Designing a nanobody against a bacterial DUF4258 domain-containing protein

The target is a bacterial DUF4258 domain-containing protein: MIKPEELRKLCTDDTIYLTQHYLLRMRERGIKYQDIKTVLLNGDIIEQYEDDTPFPSCLVMGLTISGKFLHVVCGIGNGLIHVITAYYPSLDKFEDDYKTRKGR

The starting nanobody, numbered sequentially rather than by an antibody scheme: QVQLVESGGGMVQPGGSLRLSCAASGFTFSSYIMSWVRRAPGKGPEWVSDIEPRAGPTWYADSVKGRFTISRDNAKNTLYLQMNSLKPEDTALYYCARGDPYNNRGYSHWGQGTQVTVSS

Here is the predicted structure of the unmutated complex.
Amino acid sequence: MIKPEELRKLCTDDTIYLTQHYLLRMRERGIKYQDIKTVLLNGDIIEQYEDDTPFPSCLVMGLTISGKFLHVVCGIGNGLIHVITAYYPSLDKFEDDYKTRKGR
Amino acid sequence: QVQLVESGGGMVQPGGSLRLSCAASGFTFSSYIMSWVRRAPGKGPEWVSDIEPRAGPTWYADSVKGRFTISRDNAKNTLYLQMNSLKPEDTALYYCARGDPYNNRGYSHWGQGTQVTVSS
């Protein structure tokens, strides 16, 4: 289980890892690195994925710098935050709090 | 060991439809971003679509938006691509790929591909 204090401790430019492949994907979605970092620093862990490999991961929800809700999926391992993906959540999959996954 | 096996390719006329499948094994399918990537004759790989794990959002290349639909069935470890309104320029070898957010390769594993040919 990933703890919020663990995320905050590792939320630096030297300890956040995002591959160039996924950075380009995030940019195509209109998501900037600074928005991801802001969410990891200030957001809430809303789901835990303890069985993920190579490291356990979690879903973090927070606000971008411009005030939009953003979801960031990340794992913690080898002293780094590994950003797996980020997206603007949709009401197709989440309740209007953007934290509670709709049924199923 | 990780295996990805595509099927459902074939020959179809312009305007037709095909549904591709990718059977996955050897890993926790539901935990991974899965992608379709295609390779037309004489061309490099072209990303087609992504689907996030855990029934997350889907994403499409502009050239296929509105015509192709990616989906997954995590209970059956199967990835799908529904292709409608097919065009000759969709002719390609279509690969199922497992996302790799931990290395700068983009994808950790690929299937063998399934051929889609759109011609009169």

All structures here are computer models, and every binding outcome is predicted from them rather than measured.

The first trial makes S31T in the binder's CDR1, where Ser31 hydrogen-bonds to target Asp52. The variant ranks about the same, and the starting design remains the current lead. Threonine keeps a hydroxyl but only grazes Asp52, which suggests that this hydrogen bond contributes little.

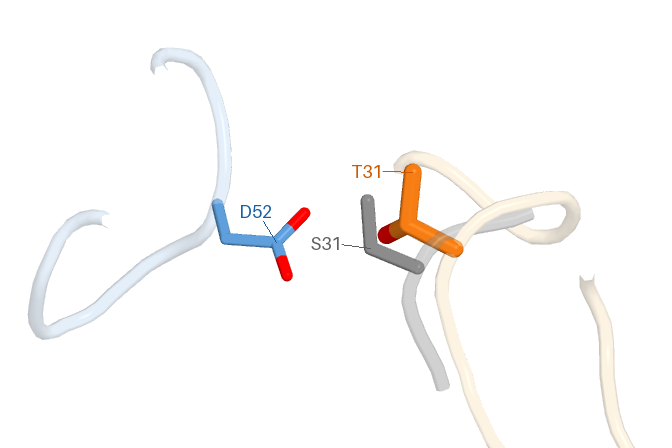
S31T beside target Asp52, with the old side chain in gray, the new one in orange and the target in blue. The close-ups each come from a single predicted structure, whose polar contacts are dashed; some don't hold up in repeat predictions, and the text doesn't count them.

Trial 2 pairs R54W with W59Q in CDR2. Binder Arg54 rests against target Tyr49 and forms a salt bridge with target Asp52, while binder Trp59 lies against target Arg29 and Tyr87. The pair is predicted to bind far worse and is dropped. No reliable pose emerges, so the cause could be the lost charge, the lost aromatic surface at position 59, or both.

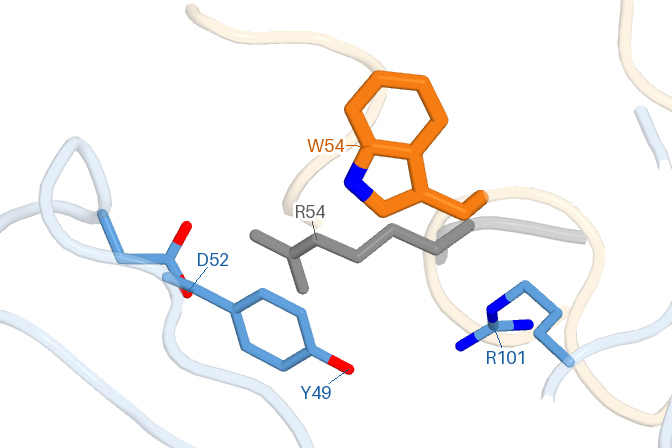
R54W laid onto the earlier design's pose, with target Tyr49, Asp52 and Arg101.

Trial 3 combines D50N and N103T. Binder Asp50 forms salt bridges with target Arg25 and Arg29, whereas Asn103 in CDR3 only brushes target Tyr17 and Thr19. By the model, this variant is far less likely to bind, and its placement is uncertain. Asparagine has nearly the shape of aspartate without the charge, making the loss of the salt bridges the likelier cause, though N103T may contribute.

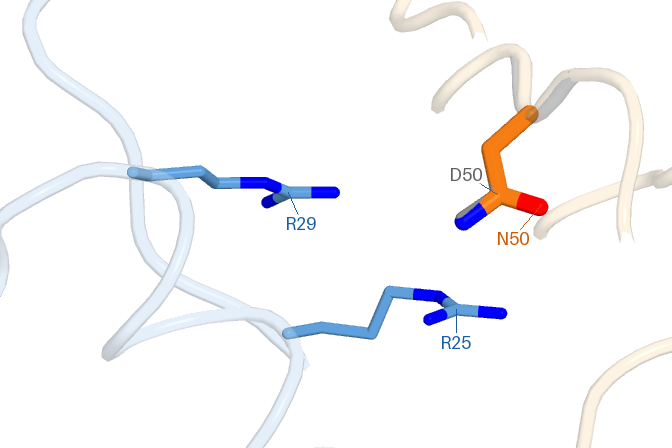
D50N superimposed on the earlier pose, near target Arg25 and Arg29.

Trial 4 replaces two binder prolines through P57A and P101S. Pro57 sits against target Tyr87, and Pro101 against target Tyr22 and Ile84. The result ranks far worse, with no dependable pose. Proline offers nonpolar surface and restrains the backbone, so both packing and loop shape may suffer, in either loop.

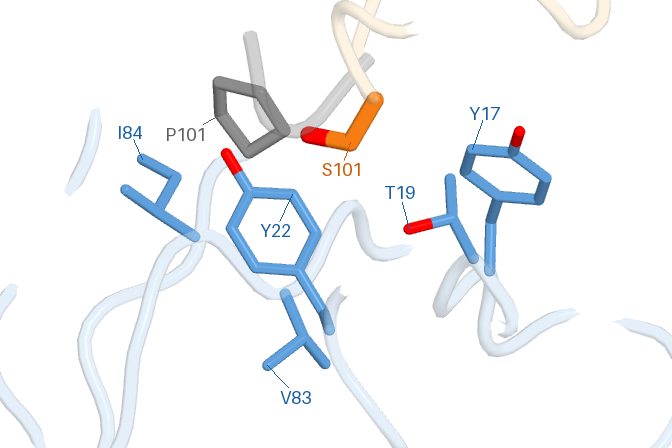
P101S among target Tyr17, Thr19, Tyr22, Val83 and Ile84.

Trial 5 changes CDR3 with Y102D and N104Y. Binder Tyr102 contacts target Pro54, Phe55, His82 and Ile84, and binder Asn104 hydrogen-bonds to the backbone of target Gln20. This is expected to be a far weaker binder. The model cannot place it with confidence, but a carboxylate would plausibly suit that largely nonpolar patch poorly, and tyrosine may be too bulky at position 104.

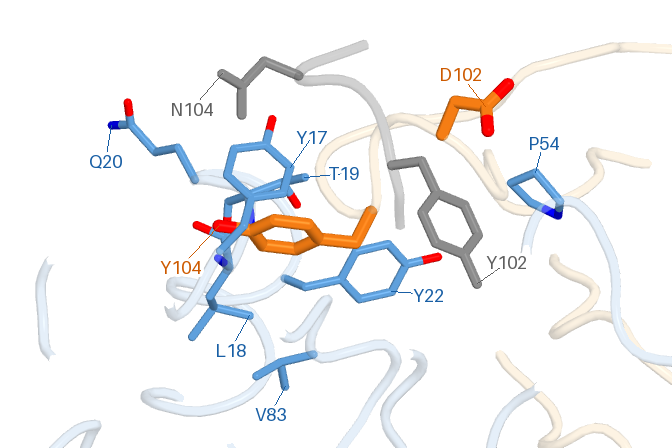
Y102D and N104Y laid onto the earlier pose, with target residues including Gln20, Tyr22 and Pro54.

Trial 6 makes S31F and R54P. Both original residues engage target Asp52, and Arg54 also leans on target Tyr49. Binding is predicted to be far worse, so the starting design is still the current lead. There is no trustworthy pose to inspect, but neither new side chain can hydrogen-bond to Asp52, and proline may distort CDR2.

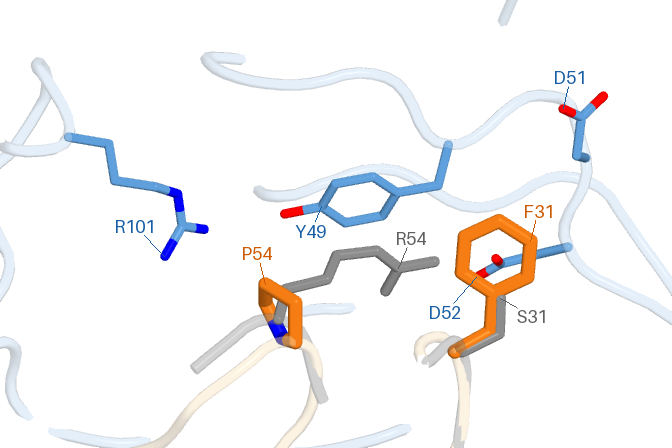
S31F and R54P overlaid on the earlier pose, with target Tyr49, Asp51, Asp52 and Arg101.

Trial 7 introduces A55F and G106R. Binder Ala55 just reaches target Lys93, and binder Gly106 skims target His21 and Tyr22. The variant ranks far better and becomes the current lead. The binder's new Phe55 lies against target Arg101, and its Arg106 against target His21, albeit near the like charge of target Arg25. Binder Pro53 now meets target Thr85, and binder Asp100 gains a backbone hydrogen bond to target Tyr22. Meanwhile binder Tyr102, Asn104 and Tyr107 release target Phe55, Gln20 and His21, respectively. The larger side chains probably fill unused space, though the gain cannot be assigned to either alone.

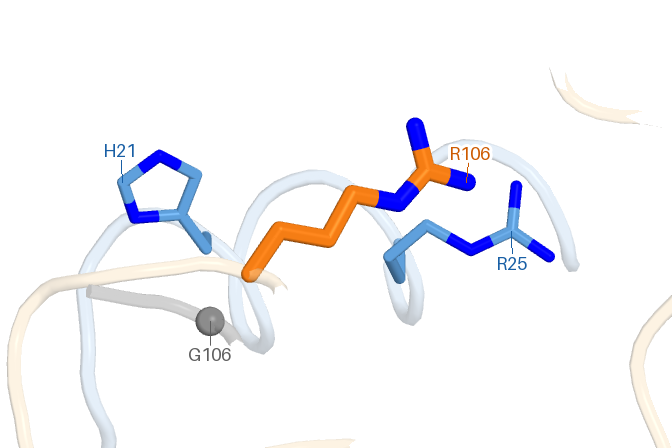
G106R next to target His21 and Arg25.

Trial 8 applies W59D and R106D. In the current lead, Trp59 rests on target Arg29, and Arg106 touches target His21 close to Arg25. The model finds this variant far less likely to bind, and it is set aside. Locally it looks reasonable: Asp59 forms a salt bridge with Arg29, and Asp106 hydrogen-bonds to His21. However, binder Asp50 loses its own bridge to Arg29, and binder Ile33 and Glu52 lose packing against target Thr85 and Tyr87, respectively. The new salt bridge may simply displace an existing one while sacrificing a large packing surface.

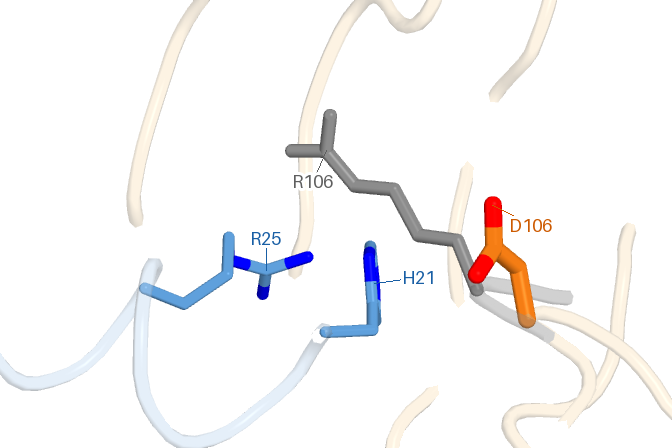
R106D with target His21 and Arg25.

Trial 9 tests P57V, at the binder proline that contacts target Tyr87. It is predicted to bind worse and is not kept. Val57 finds no stable contact, and binder Ile33 and Glu52 stop packing against target Thr85, although binder Phe55 gains target Tyr87 and binder Tyr102 regains target Phe55. In this version of CDR2, proline may help hold the loop in position.

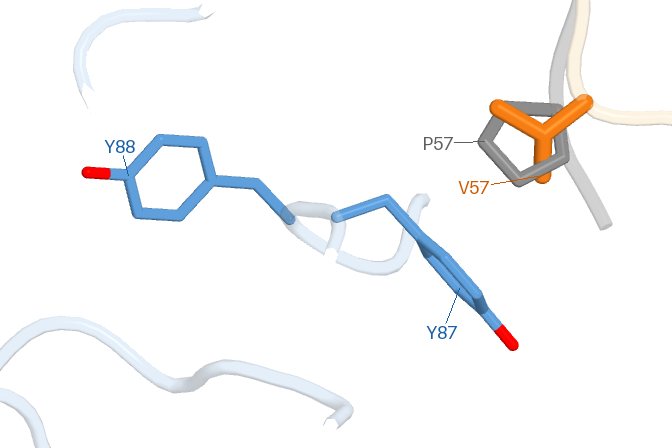
P57V near target Tyr87 and Tyr88.

Trial 10 makes I33E in CDR1, where Ile33 lies against target Tyr22 and Thr85. The ranking is essentially unchanged, and the current lead stays. Glu33 forms salt bridges with target Arg25 and Arg29, and binder Tyr102 recovers its contact with target Phe55. These gains seem only to offset the lost packing and the cost of taking a charge out of water.

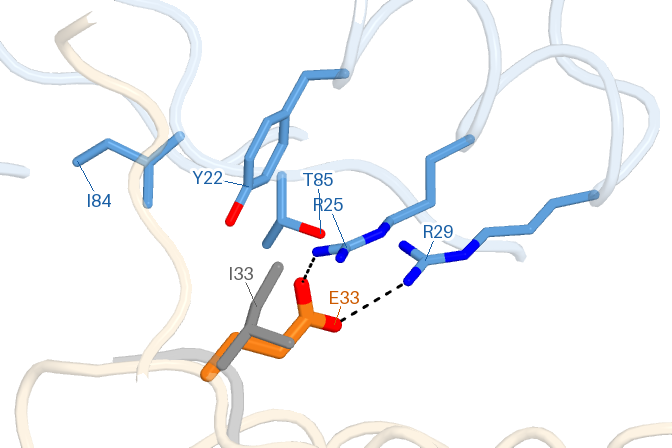
I33E amid target Tyr22, Arg25, Arg29, Ile84 and Thr85.

Trial 11 combines Y32L and D50L. Binder Tyr32 has only a glancing contact with target Thr53, while binder Asp50 bridges target Arg25 and Arg29. A far weaker binder is expected, and no convincing pose is found. As with D50N, the arginines lose an acidic partner, which is the natural explanation, although each trial includes a second mutation.

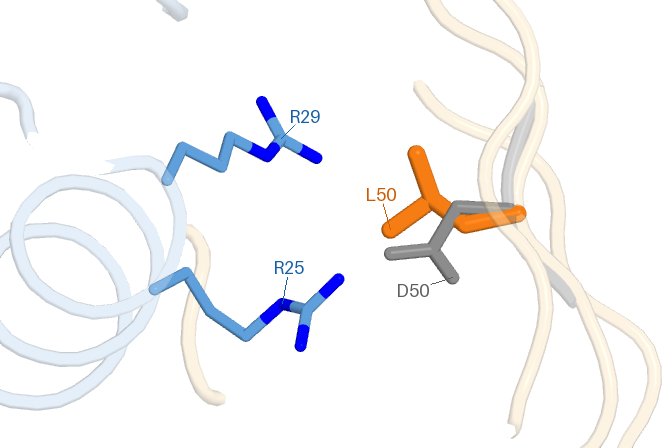
D50L laid onto the earlier pose, beside target Arg25 and Arg29.

Trial 12 puts G99P into CDR3, where Gly99 lightly touches target Tyr22. It ranks far worse and cannot be placed reliably. So small a contact does not explain the result; proline may forbid a backbone shape that the loop needs.

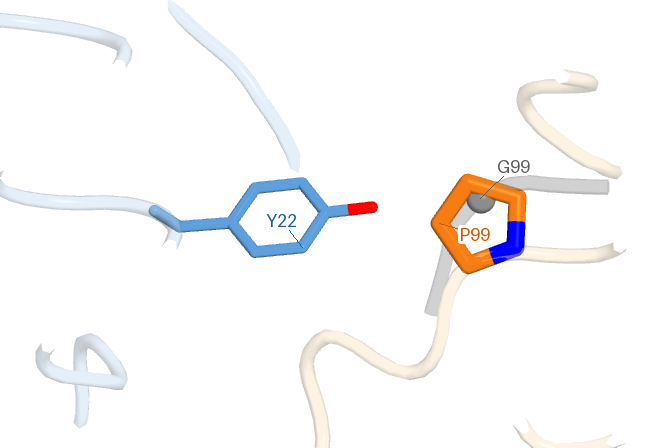
G99P beside target Tyr22.

Trial 13 joins D100M with R106D. Binder Asp100 makes a backbone hydrogen bond to target Tyr22, and binder Arg106 sits on target His21 near Arg25. This variant is far less likely to bind, by the model, and has no well-defined pose. Both variants carrying R106D fare badly, hinting that arginine's packing outweighs the nearby repulsion, but neither isolates that mutation.

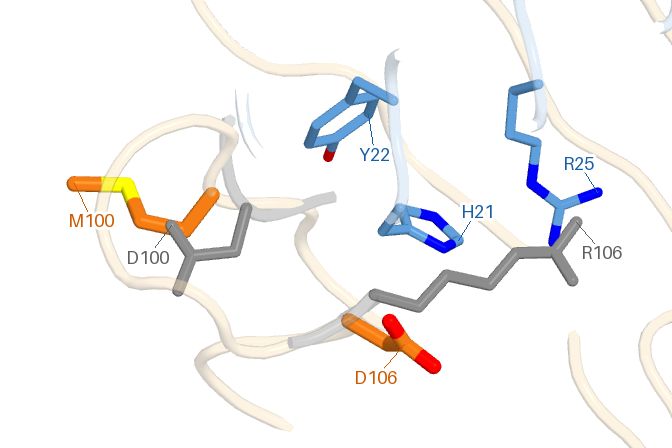
R106D and D100M with target His21, Tyr22 and Arg25.

Trial 14 pairs I33E with P53G. Binder Ile33 contacts target Tyr22 and Thr85, and binder Pro53 also rests on Thr85. The pair is predicted to bind better and becomes the current lead. Glu33 bridges target Arg25 and Arg29, and now also packs against and hydrogen-bonds to Thr85, while binder Glu52 gives up Arg29 and Thr85. Gly53 makes no lasting contact, but binder Phe55 gains target Glu47, Leu59 and Phe94. Since I33E alone is neutral, P53G makes the difference in this setting, perhaps by letting CDR2 relax so that Glu33 and Phe55 seat more fully.

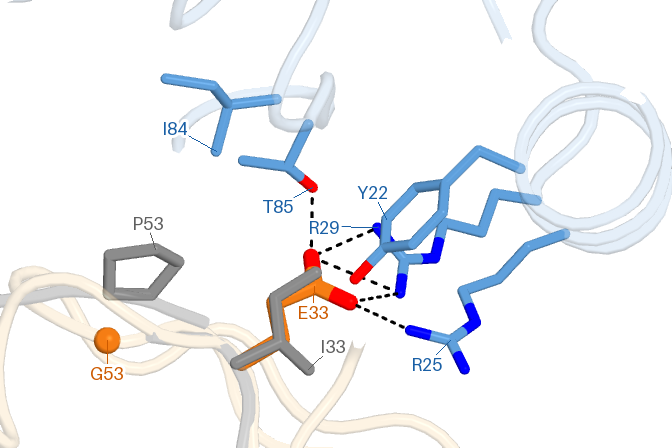
I33E and P53G with target Tyr22, Arg25, Arg29, Ile84 and Thr85.

Trial 15 makes P57V in the current lead, whose Pro57 still touches target Tyr87. The variant is expected to be a stronger binder and takes over as the current lead. Val57 holds the Tyr87 contact, and binder Phe55 trades target Glu47 for Lys93. The same mutation ranks worse in trial 9, so its value depends on its surroundings. The changes at positions 33 and 53 plausibly let the loop accommodate valine.

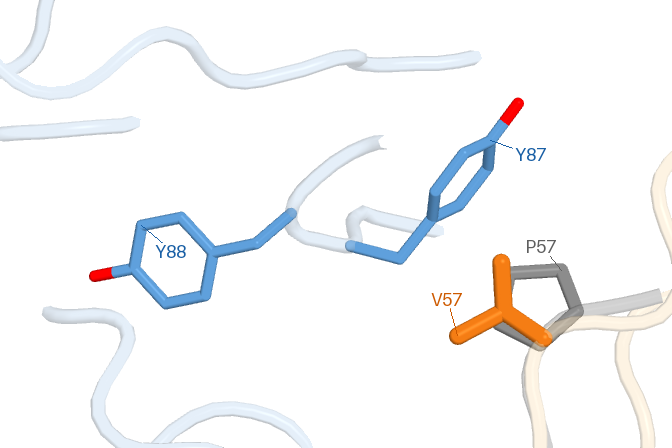
P57V alongside target Tyr87 and Tyr88.

Trial 16 combines V57Y and D100A. Binder Val57 lies against target Tyr87, and binder Asp100 by now only grazes target Thr19 and Tyr22. The variant ranks worse and is not kept. Tyr57 spreads across target Tyr87, Pro89, Ser90, Lys93 and Phe94 and hydrogen-bonds to the Ser90 backbone, while Ala100 merely brushes Tyr22. Binder Phe55 swaps its packing against Lys93 for a backbone hydrogen bond. The contacts do not explain the decline; tyrosine may crowd its neighbor, or Asp100 may support the shape of CDR3.

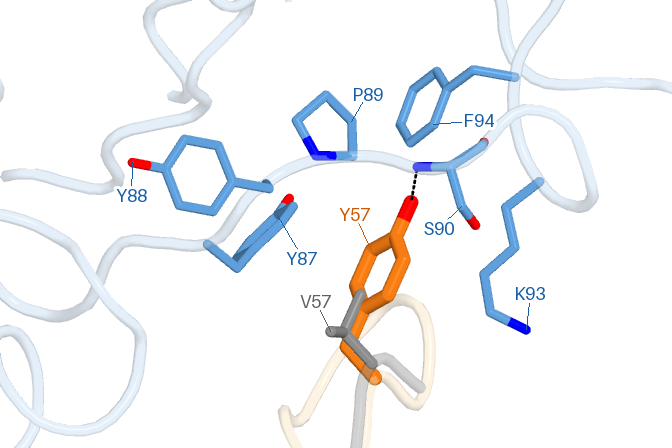
V57Y with target Tyr87, Tyr88, Pro89, Ser90, Lys93 and Phe94.

The best design overall comes from trial 15 and carries I33E, P53G, A55F, P57V and G106R. It ranks far better than the start, and its interface is modeled with confidence.

Its sequence is: QVQLVESGGGMVQPGGSLRLSCAASGFTFSSYEMSWVRRAPGKGPEWVSDIEGRFGVTWYADSVKGRFTISRDNAKNTLYLQMNSLKPEDTALYYCARGDPYNNRRYSHWGQGTQVTVSS

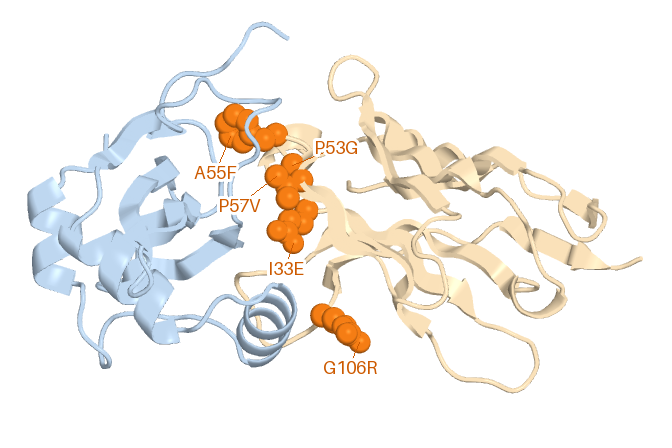
The whole final complex, with the target in pale blue, the binder in pale orange and the side chains that differ from the start as orange spheres.

For this target, the predictions favor acidic side chains at binder positions 50 and 33 facing target Arg25 and Arg29, with Glu33 showing a benefit only alongside Gly53. They also favor keeping binder Arg54 opposite target Asp52 and Tyr49. Around these charges they prefer packing: an aromatic ring at binder position 55 against target Leu59, Lys93, Phe94 and Arg101, and binder Trp59 against target Arg29 and Tyr87. Position 57 suits a compact nonpolar residue on Tyr87, proline or valine depending on its neighbors. In CDR3, the favored design keeps Pro101 and Tyr102 around target Ile84 and places Arg106 on target His21.

The predictions argue against proline at position 99 and, with less certainty because the mutations come in pairs, against removing the charge at 50 or 54 or putting aspartate at 59, 102 or 106. They favor new contacts that fit with the existing ones, since an extra salt bridge or a larger side chain does not by itself make a design rank better.